The target is the side tail fibre repeat 2 region of Stf, from bacteriophage lambda: MATTVYKVLAQTGSSGSTGNGSATLTAVTNTNLYTVPSATSAILSTIIICNQASAAATYRIAIRPAGAAVATQHWIVYGATVAASDSTALTLGITLATTDVVTVYASAATMSFSLYGTELS

The starting binder is a nanobody: EVQLVESGGGVVQPGGSLRLSCAASGSLADMDALYWYRQAAGIERELIATINDEGETYYVDSVKGRFTISRDNSENTMYLQMNSLRAEDTGLYYCAAYRLTGRSDLKYWGQGTLVTVSS

The predicted pose of the binder on its target:
């Protein structure tokens, strides 16, 4: 029997994080945002990137199957800009298997990442 | 296992300079990011500077333009050059190293070196 749960899968910013496998965001540091729980599949529907600074900042997003070491093919965003005091949303349909990892990077500590989707178990 | 040891702290007058060193027992070249933190009395430890494995840097506003983080992988050492020091820069300075391994991360801390800025 499949169980479907729609929720905030993970969030991270400089003051803390929530979500399975998440870590607090540190600028210019590849930071894990979300790890798909064991015996679970996930569908990533939306990721929102918010820039709380008065200057533009850049972000990166990697999808790492089974938490494989970061490699060039994992990046789905590499250096996109969010304007000062602004946000952007990526509407996705990315499907993930158990233990897959979403990893993020921000050029500034004033950015936050919010990931929404569905877990199926 | 990586051990980190800070040195170079001391007493300096306002406007002065110090260079802190962070020597590592393991390879700093294998780390994804290296950090300097500081802790003033009664305040939580704060990140002040970062350098990653691509050489990208980040500084908090209070030290930007005055402090420079750098690394020398051949000497397995990270540095913090502190210029134009102010009384509010007084505190314990810690180096830290970060490695992202698969689904987890590892963070290593030094013991701290004291910097006192006083006239």
């Amino acid at each position: 029997m499949a169980t479907t749960v729609y929720k905030v899968l993970a969030q991270t910013g400089s003051s803390g994080s929530t979500g399975n496998g998440s870590a607090t965001l540190t600028a210019v540091t590849n930071t894990n945002l979300y790890t798909v729980p064991s015996a679970t599949s996930a569908i990533l529907s939306t990721i929102i990137i918010c820039n709380q600074a008065s200057a533009a900042a850049t972000y990166r997003i990697a999808i790492r199957p089974a938490g494989a070491a970061v490699a060039t093919q994992h990046w789905i965003v590499y250096g996109a800009t969010v304007a000062a005091s602004d946000s952007t949303a990526l509407t996705l349909g990315i499907t993930l298997a158990t233990t897959d990892v979403v990893t993020v990077y921000a050029s500034a500590a004033t950015m936050s990442f919010s990931l929404y989707g569905t877990e199926l178990s | 296992e990586v051990q980190l040891v800070e040195s170079g702290g001391g007493v300096v007058q306002p406007g002065g300079s110090l260079r802190l060193s962070c020597a590592a027992s393991g390879s700093l070249a294998d780390m994804d990011a290296l950090y300097w933190y500081r802790q003033a009395a009664g305040i939580e430890r704060e990140l002040i500077a970062t350098i990653n494995d691509e050489g990208e840097t980040y500084y908090v506003d209070s030290v930007k333009g005055r402090f420079t983080i750098s690394r020398d992988n051949s000497e397995n050492t990270m540095y913090l050059q502190m210029n134009s020091l102010r009384a509010e820069d007084t505190g314990l300075y810690y180096c830290a190293a970060y490695r992202l391994t698969g689904r987890s991360d590892l963070k290593y801390w030094g013991q701290g070196t004291l910097v006192t800025v006083s006239s």

Numbering runs sequentially along each chain, without an antibody scheme. The binder's CDR1 loop meets target T26 and T29. CDR2 covers target V28 and reaches R60 and Y105, while CDR3 extends from target N30 to T35, R64 and V101. All structures and binding outcomes here are predicted, not measured.

Each candidate modifies the working design, the best so far, and only improvements carry forward.

Does Y35I/D105Q improve recognition of the target?

Result: Yes, predicted recognition improves. In CDR3, D105 only grazes target A23, whereas the longer, neutral glutamine hydrogen-bonds to the target backbone at G21 and N32. That plausibly outweighs the loss of CDR1's hydrogen bond from Y35 to target T29. Both replacements are kept.

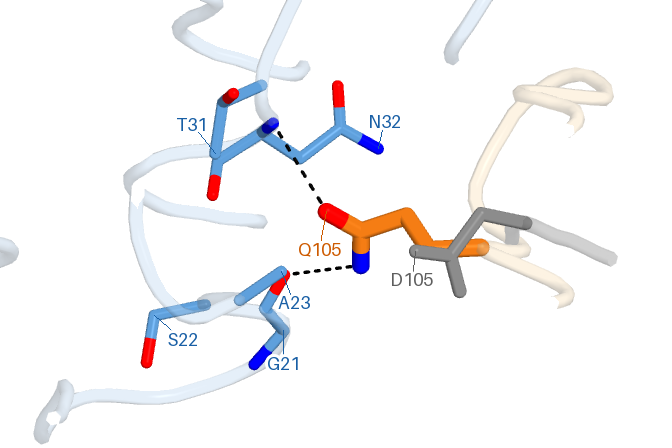
D105Q near target G21 and N32, with the old side chain gray, the new orange and target residues blue. Each close-up shows one of several predicted models, with close polar atoms joined by dashes; a bond that most other predictions lack is treated as absent in the text.

Does Y98K/Q105R make this a weaker binder?

Result: Yes, it is predicted to be far weaker. In CDR3, Y98 rests against target T29 and bonds to the N30 backbone, while Q105 holds target G21 and N32. With both replaced, no reliable binding arrangement emerges.

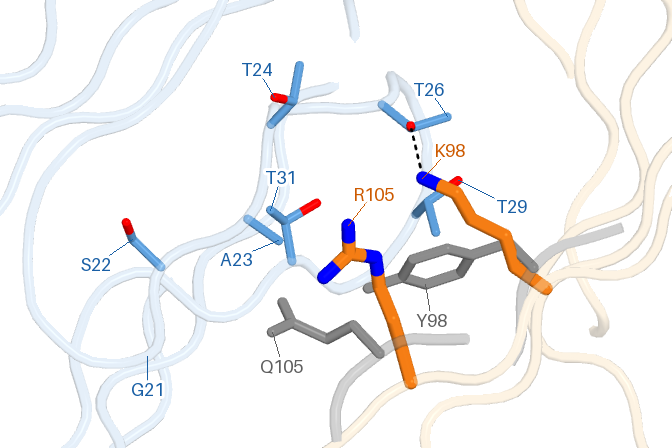
Y98K/Q105R near target G21, A23 and T29.

True or false: N52D/E56R would outperform the working design.

Result: False, it is expected to underperform. In CDR2, the E56 salt bridge to target R60 gives way to neighbouring positive charges, which probably repel. D52 gains a hydrogen bond to target Y105 but loses asparagine's bond to the V28 backbone.

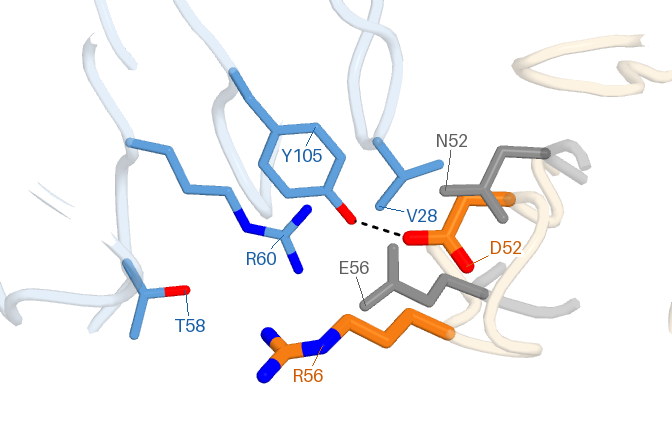
N52D/E56R beside target V28, R60 and Y105.

Is G102N/R103T a weaker or stronger partner for the target?

Result: Weaker, the prediction suggests. CDR3's long R103 lies across target T35, T99 and V101 and bonds to the A66 backbone, while threonine merely brushes N32. N102 keeps its backbone bond to target R64, so lost reach at 103 is a plausible cause.

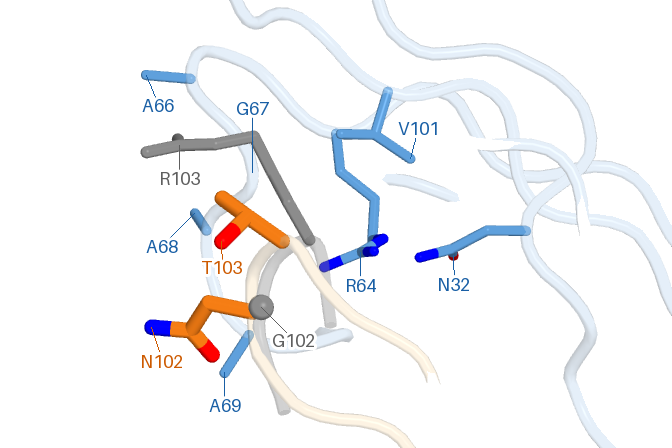
G102N/R103T near target N32, R64 and V101.

Does N52D/Q105D improve recognition?

Result: No, predicted recognition worsens. Returning to aspartate at 105 gives up the backbone bonds to target G21 and N32. D52 again trades the target's V28 backbone for Y105, consistent with losing an amide hydrogen-bond donor.

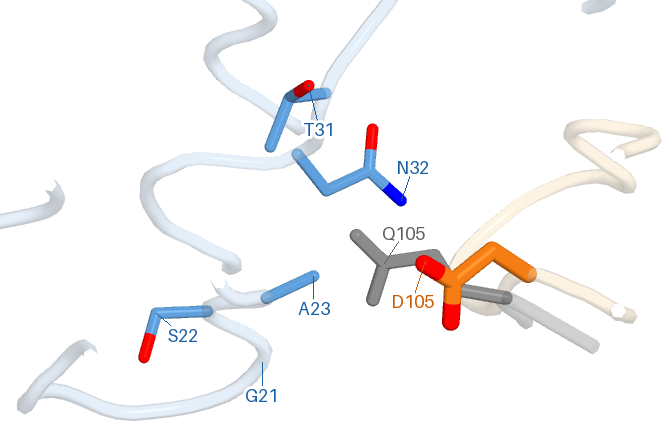
Q105D beside target G21, A23 and N32.

Does T50S/G102Y weaken binding?

Result: Yes, predicted binding falls sharply. Serine lacks the methyl group of CDR2's T50, which sits against target V28, and tyrosine adds bulk near target R64. The binder cannot be placed with confidence, so the cause stays uncertain.

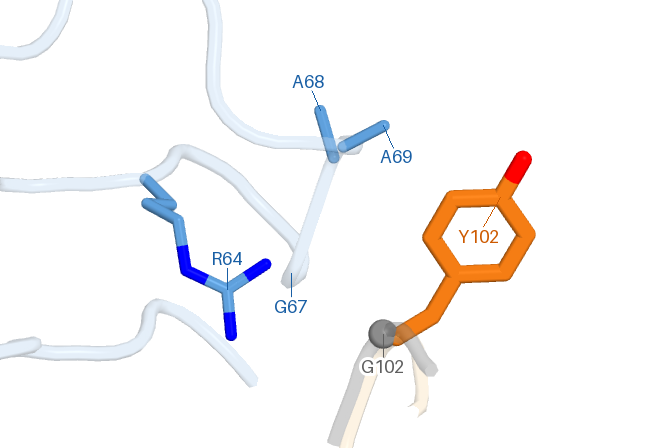
G102Y near target R64 and G67.

True or false: Y58E/Q105E would bind better than the working design.

Result: False, it is predicted to do far worse. CDR2's Y58 spans target A27, V28, A108 and A109. Glutamate loses A108 and A109, and its charge probably suits this nonpolar patch poorly. E105 also drops the bond to target G21.

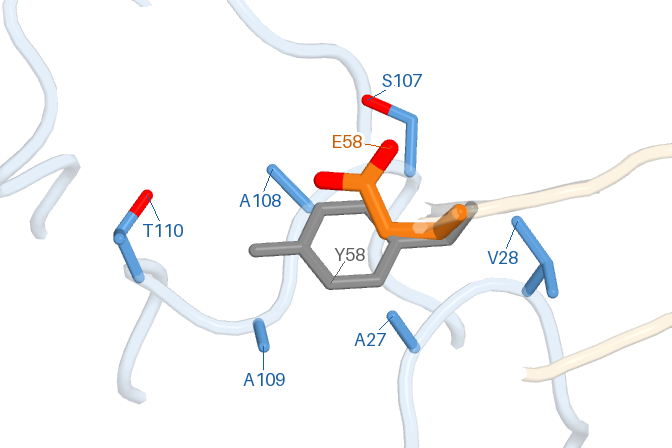
Y58E among target A27, V28, A108 and A109.

Is Y98K/G102A a weaker or stronger partner?

Result: Weaker, as modelled. Lysine finds hydrogen bonds to target T24 and T26 but abandons tyrosine's contacts with T29 and N30. A102 adds contact with target G67, while neighbouring R103 loses target V101. The new contacts apparently fail to compensate.

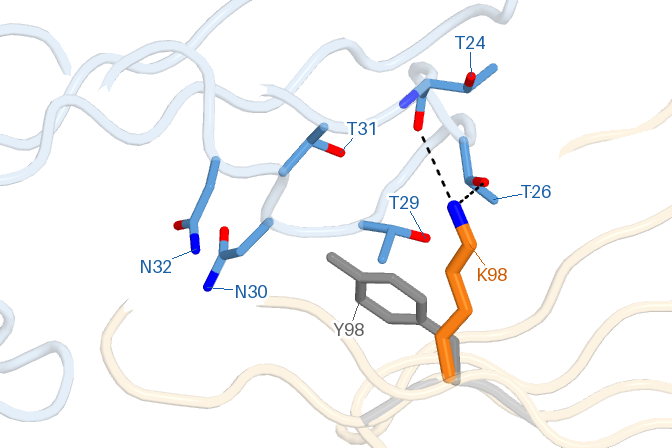
Y98K near target T24, T26, T29 and N30.

Does E56D/R103K confer better recognition?

Result: No, predicted recognition is about the same. The shorter D56 loses its salt bridge to target R60, but binder E54 forms one, perhaps compensating. Of arginine's target contacts, K103 retains only T35, at little apparent cost here.

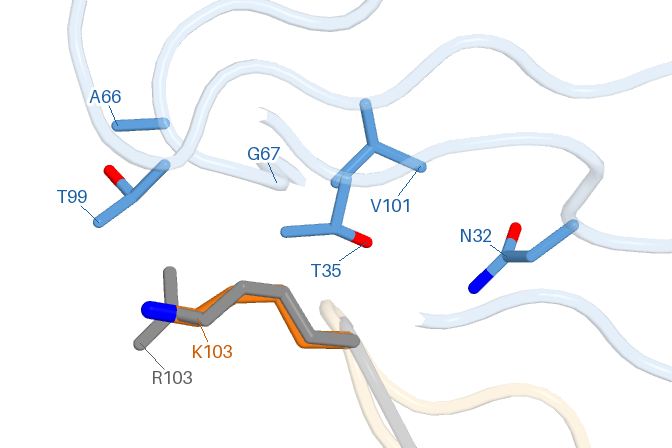
R103K near target T35, T99 and V101.

Does Y58K/G102H make the binder weaker?

Result: Yes, much weaker in the prediction, with no dependable bound structure. Lysine puts a charge where a ring covers the nonpolar patch around target A108, and histidine replaces flexible glycine near target R64. Either could be responsible.

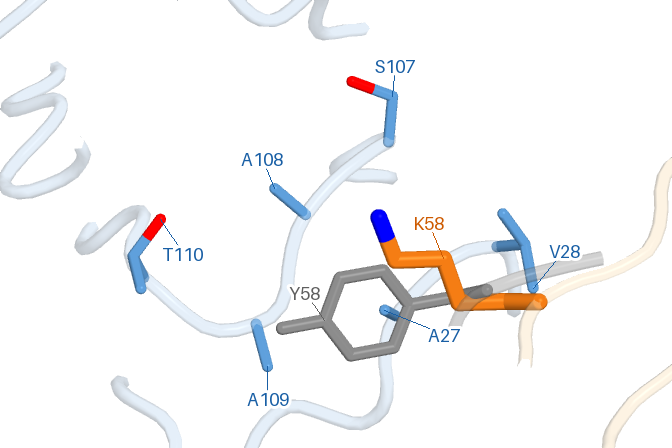
Y58K near target V28, A108 and A109.

True or false: I35Y/T101V would outperform the working design.

Result: True, it is predicted to bind better. Restoring tyrosine in CDR1 keeps the contact with target T26 and recovers the hydrogen bond to T29, which isoleucine's side chain cannot make. CDR3 position 101 has no lasting target contact before or after, so tyrosine is the likelier contributor. Both replacements carry forward.

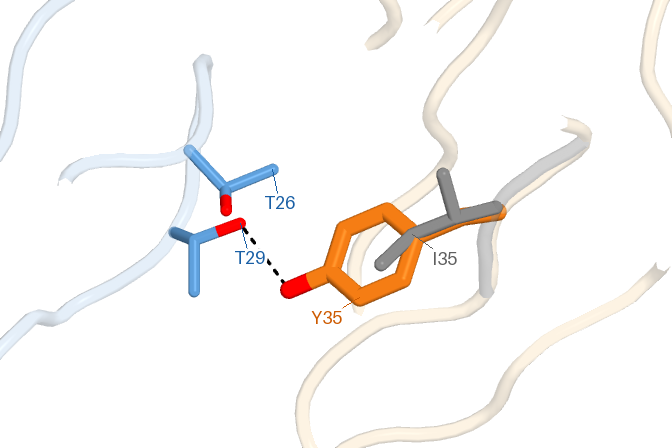
I35Y beside target T26 and T29.

Is R103K/Q105L a weaker or stronger partner?

Result: Far weaker, by prediction, and no convincing complex forms. Leucine cannot reproduce glutamine's hydrogen bonds to target G21 and N32, and lysine may cover less of the surface around target T99 than arginine does.

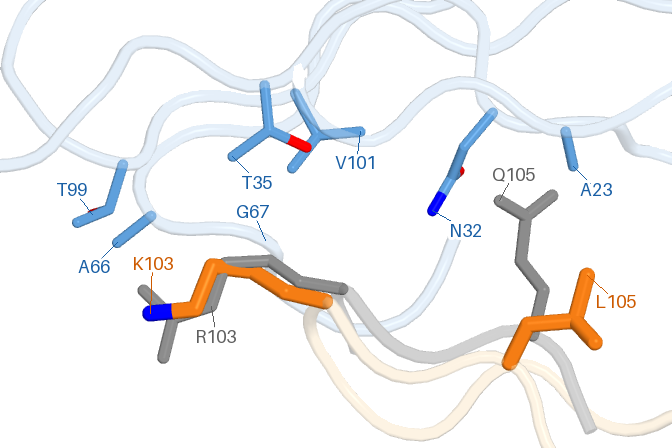
R103K/Q105L near target N32, T35 and T99.

Does G102Y/R103K improve recognition?

Result: No, computed recognition worsens greatly. Y102 keeps the backbone bond to target R64 and leans on A66 and G67, while K103 loses target T99 and V101. Since R103K is tolerated alongside E56D, bulk at 102 may be the larger problem.

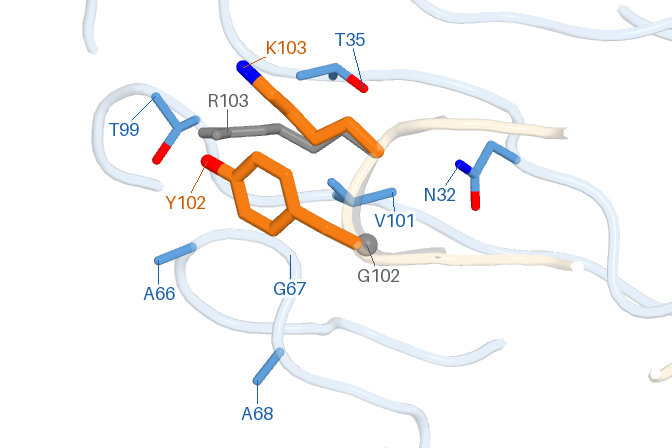
G102Y/R103K near target T35, A66 and G67.

Does A33Y/Y35T weaken binding?

Result: Yes, predicted binding is far weaker. In CDR1, Y33 presses against target T29, which alanine only skims, but T35 loses the bond to that residue and hardly reaches target T26. Binder Y98 also loses target T29 and N30, perhaps displaced by the new ring.

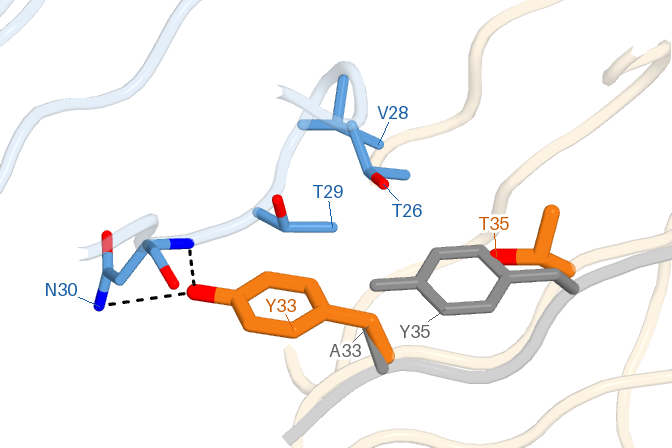
A33Y/Y35T beside target T26, T29 and N30.

True or false: Q105E/L106E would beat the working design.

Result: False, the two are predicted to roughly tie. In CDR3, glutamate matches glutamine's length and exchanges the bond to target G21 for further bonding to N32. Position 106 makes no sustained target contact either way.

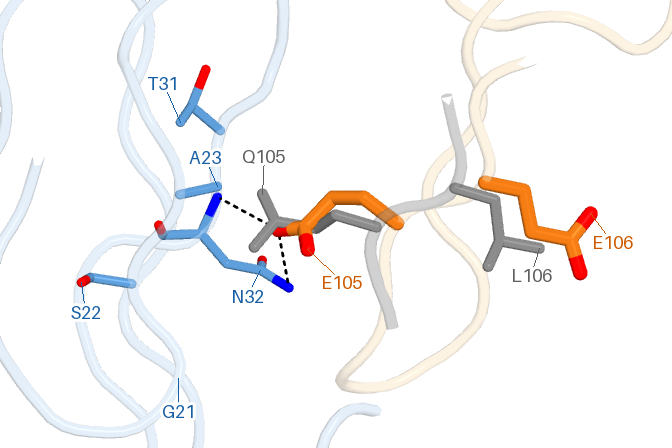
Q105E/L106E near target G21 and N32.

Is L34V/T57Y a weaker or stronger partner?

Result: Stronger, the prediction indicates. Before and after, CDR1 position 34 has no stable target contact and CDR2 position 57 only grazes target V28. Elsewhere, R103 gains a backbone bond to target N32 and E54 loses its salt bridge to target R60. These contacts do not clearly explain the gain. Both replacements are kept.

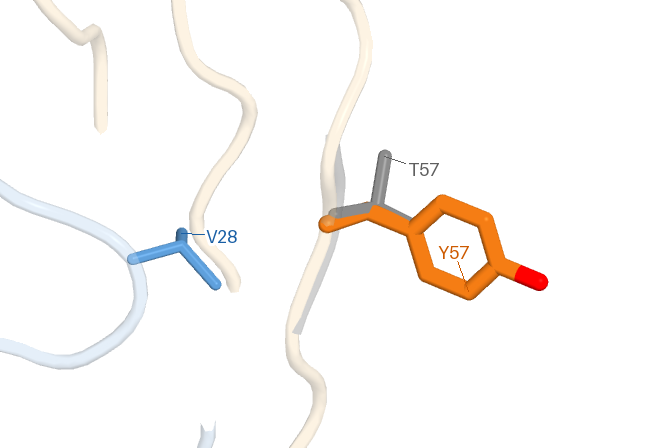
T57Y near target V28.

Does Y35T/E56V confer improved recognition?

Result: No, modelled recognition worsens. Threonine again gives up tyrosine's bond to target T29 and most of its contact with T26. V56 still touches target V28 but cannot bond to R60 or Y105. Binder E54 picks up the salt bridge, apparently without making up the difference.

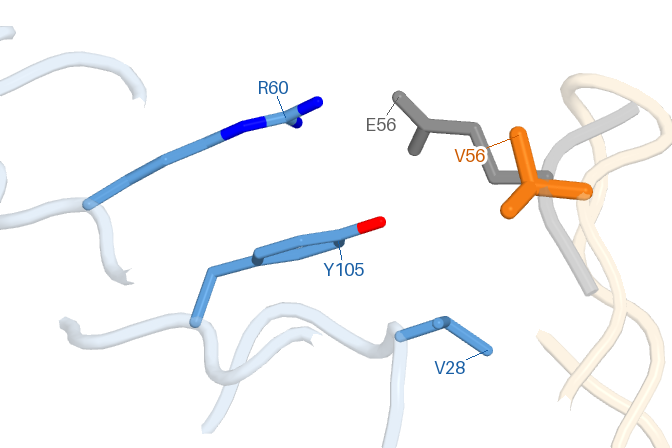
E56V beside target V28, R60 and Y105.

The best design overall carries L34V/T57Y/T101V/D105Q and is predicted to bind far better than the start, with a confidently modelled interface: EVQLVESGGGVVQPGGSLRLSCAASGSLADMDAVYWYRQAAGIERELIATINDEGEYYYVDSVKGRFTISRDNSENTMYLQMNSLRAEDTGLYYCAAYRLVGRSQLKYWGQGTLVTVSS

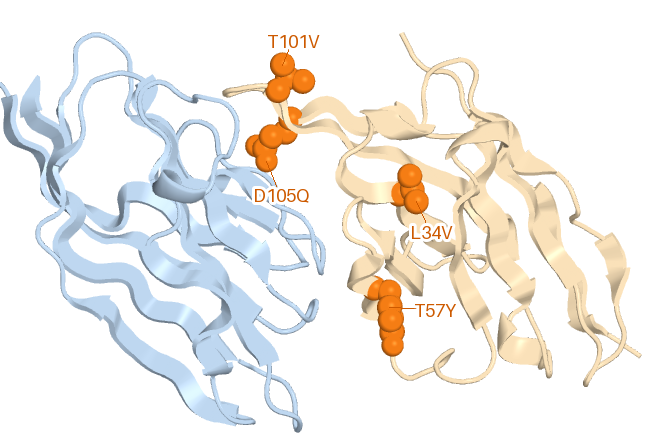
The final complex, with the target pale blue, the binder pale orange and side chains that differ from the start as orange spheres.

For this target, the predictions favor tyrosines at binder positions 35, 58 and 98. Y35 and Y98 combine packing with hydrogen bonds along the target's T26 to N30 loop, and Y58 covers the nonpolar patch around target V28 and A108. Binder T50 and N52 flank target V28, while an acid at 56 suits target R60 and Y105.

In CDR3, they favor glycine at 102, arginine's reach at 103, and glutamine at 105 to bond with the target backbone. Lysine at 103 and glutamate at 105 are each tolerated in one pairing. Binder V34, Y57 and V101 accompany predicted gains without a clear interface role.

Because replacements come in pairs, individual effects remain inferences. The predictions argue against a charge at binder position 58, a positive charge at 56, threonine at 35, aspartate at 52, lysine at 98, added bulk at 102, and aspartate, leucine or arginine at 105.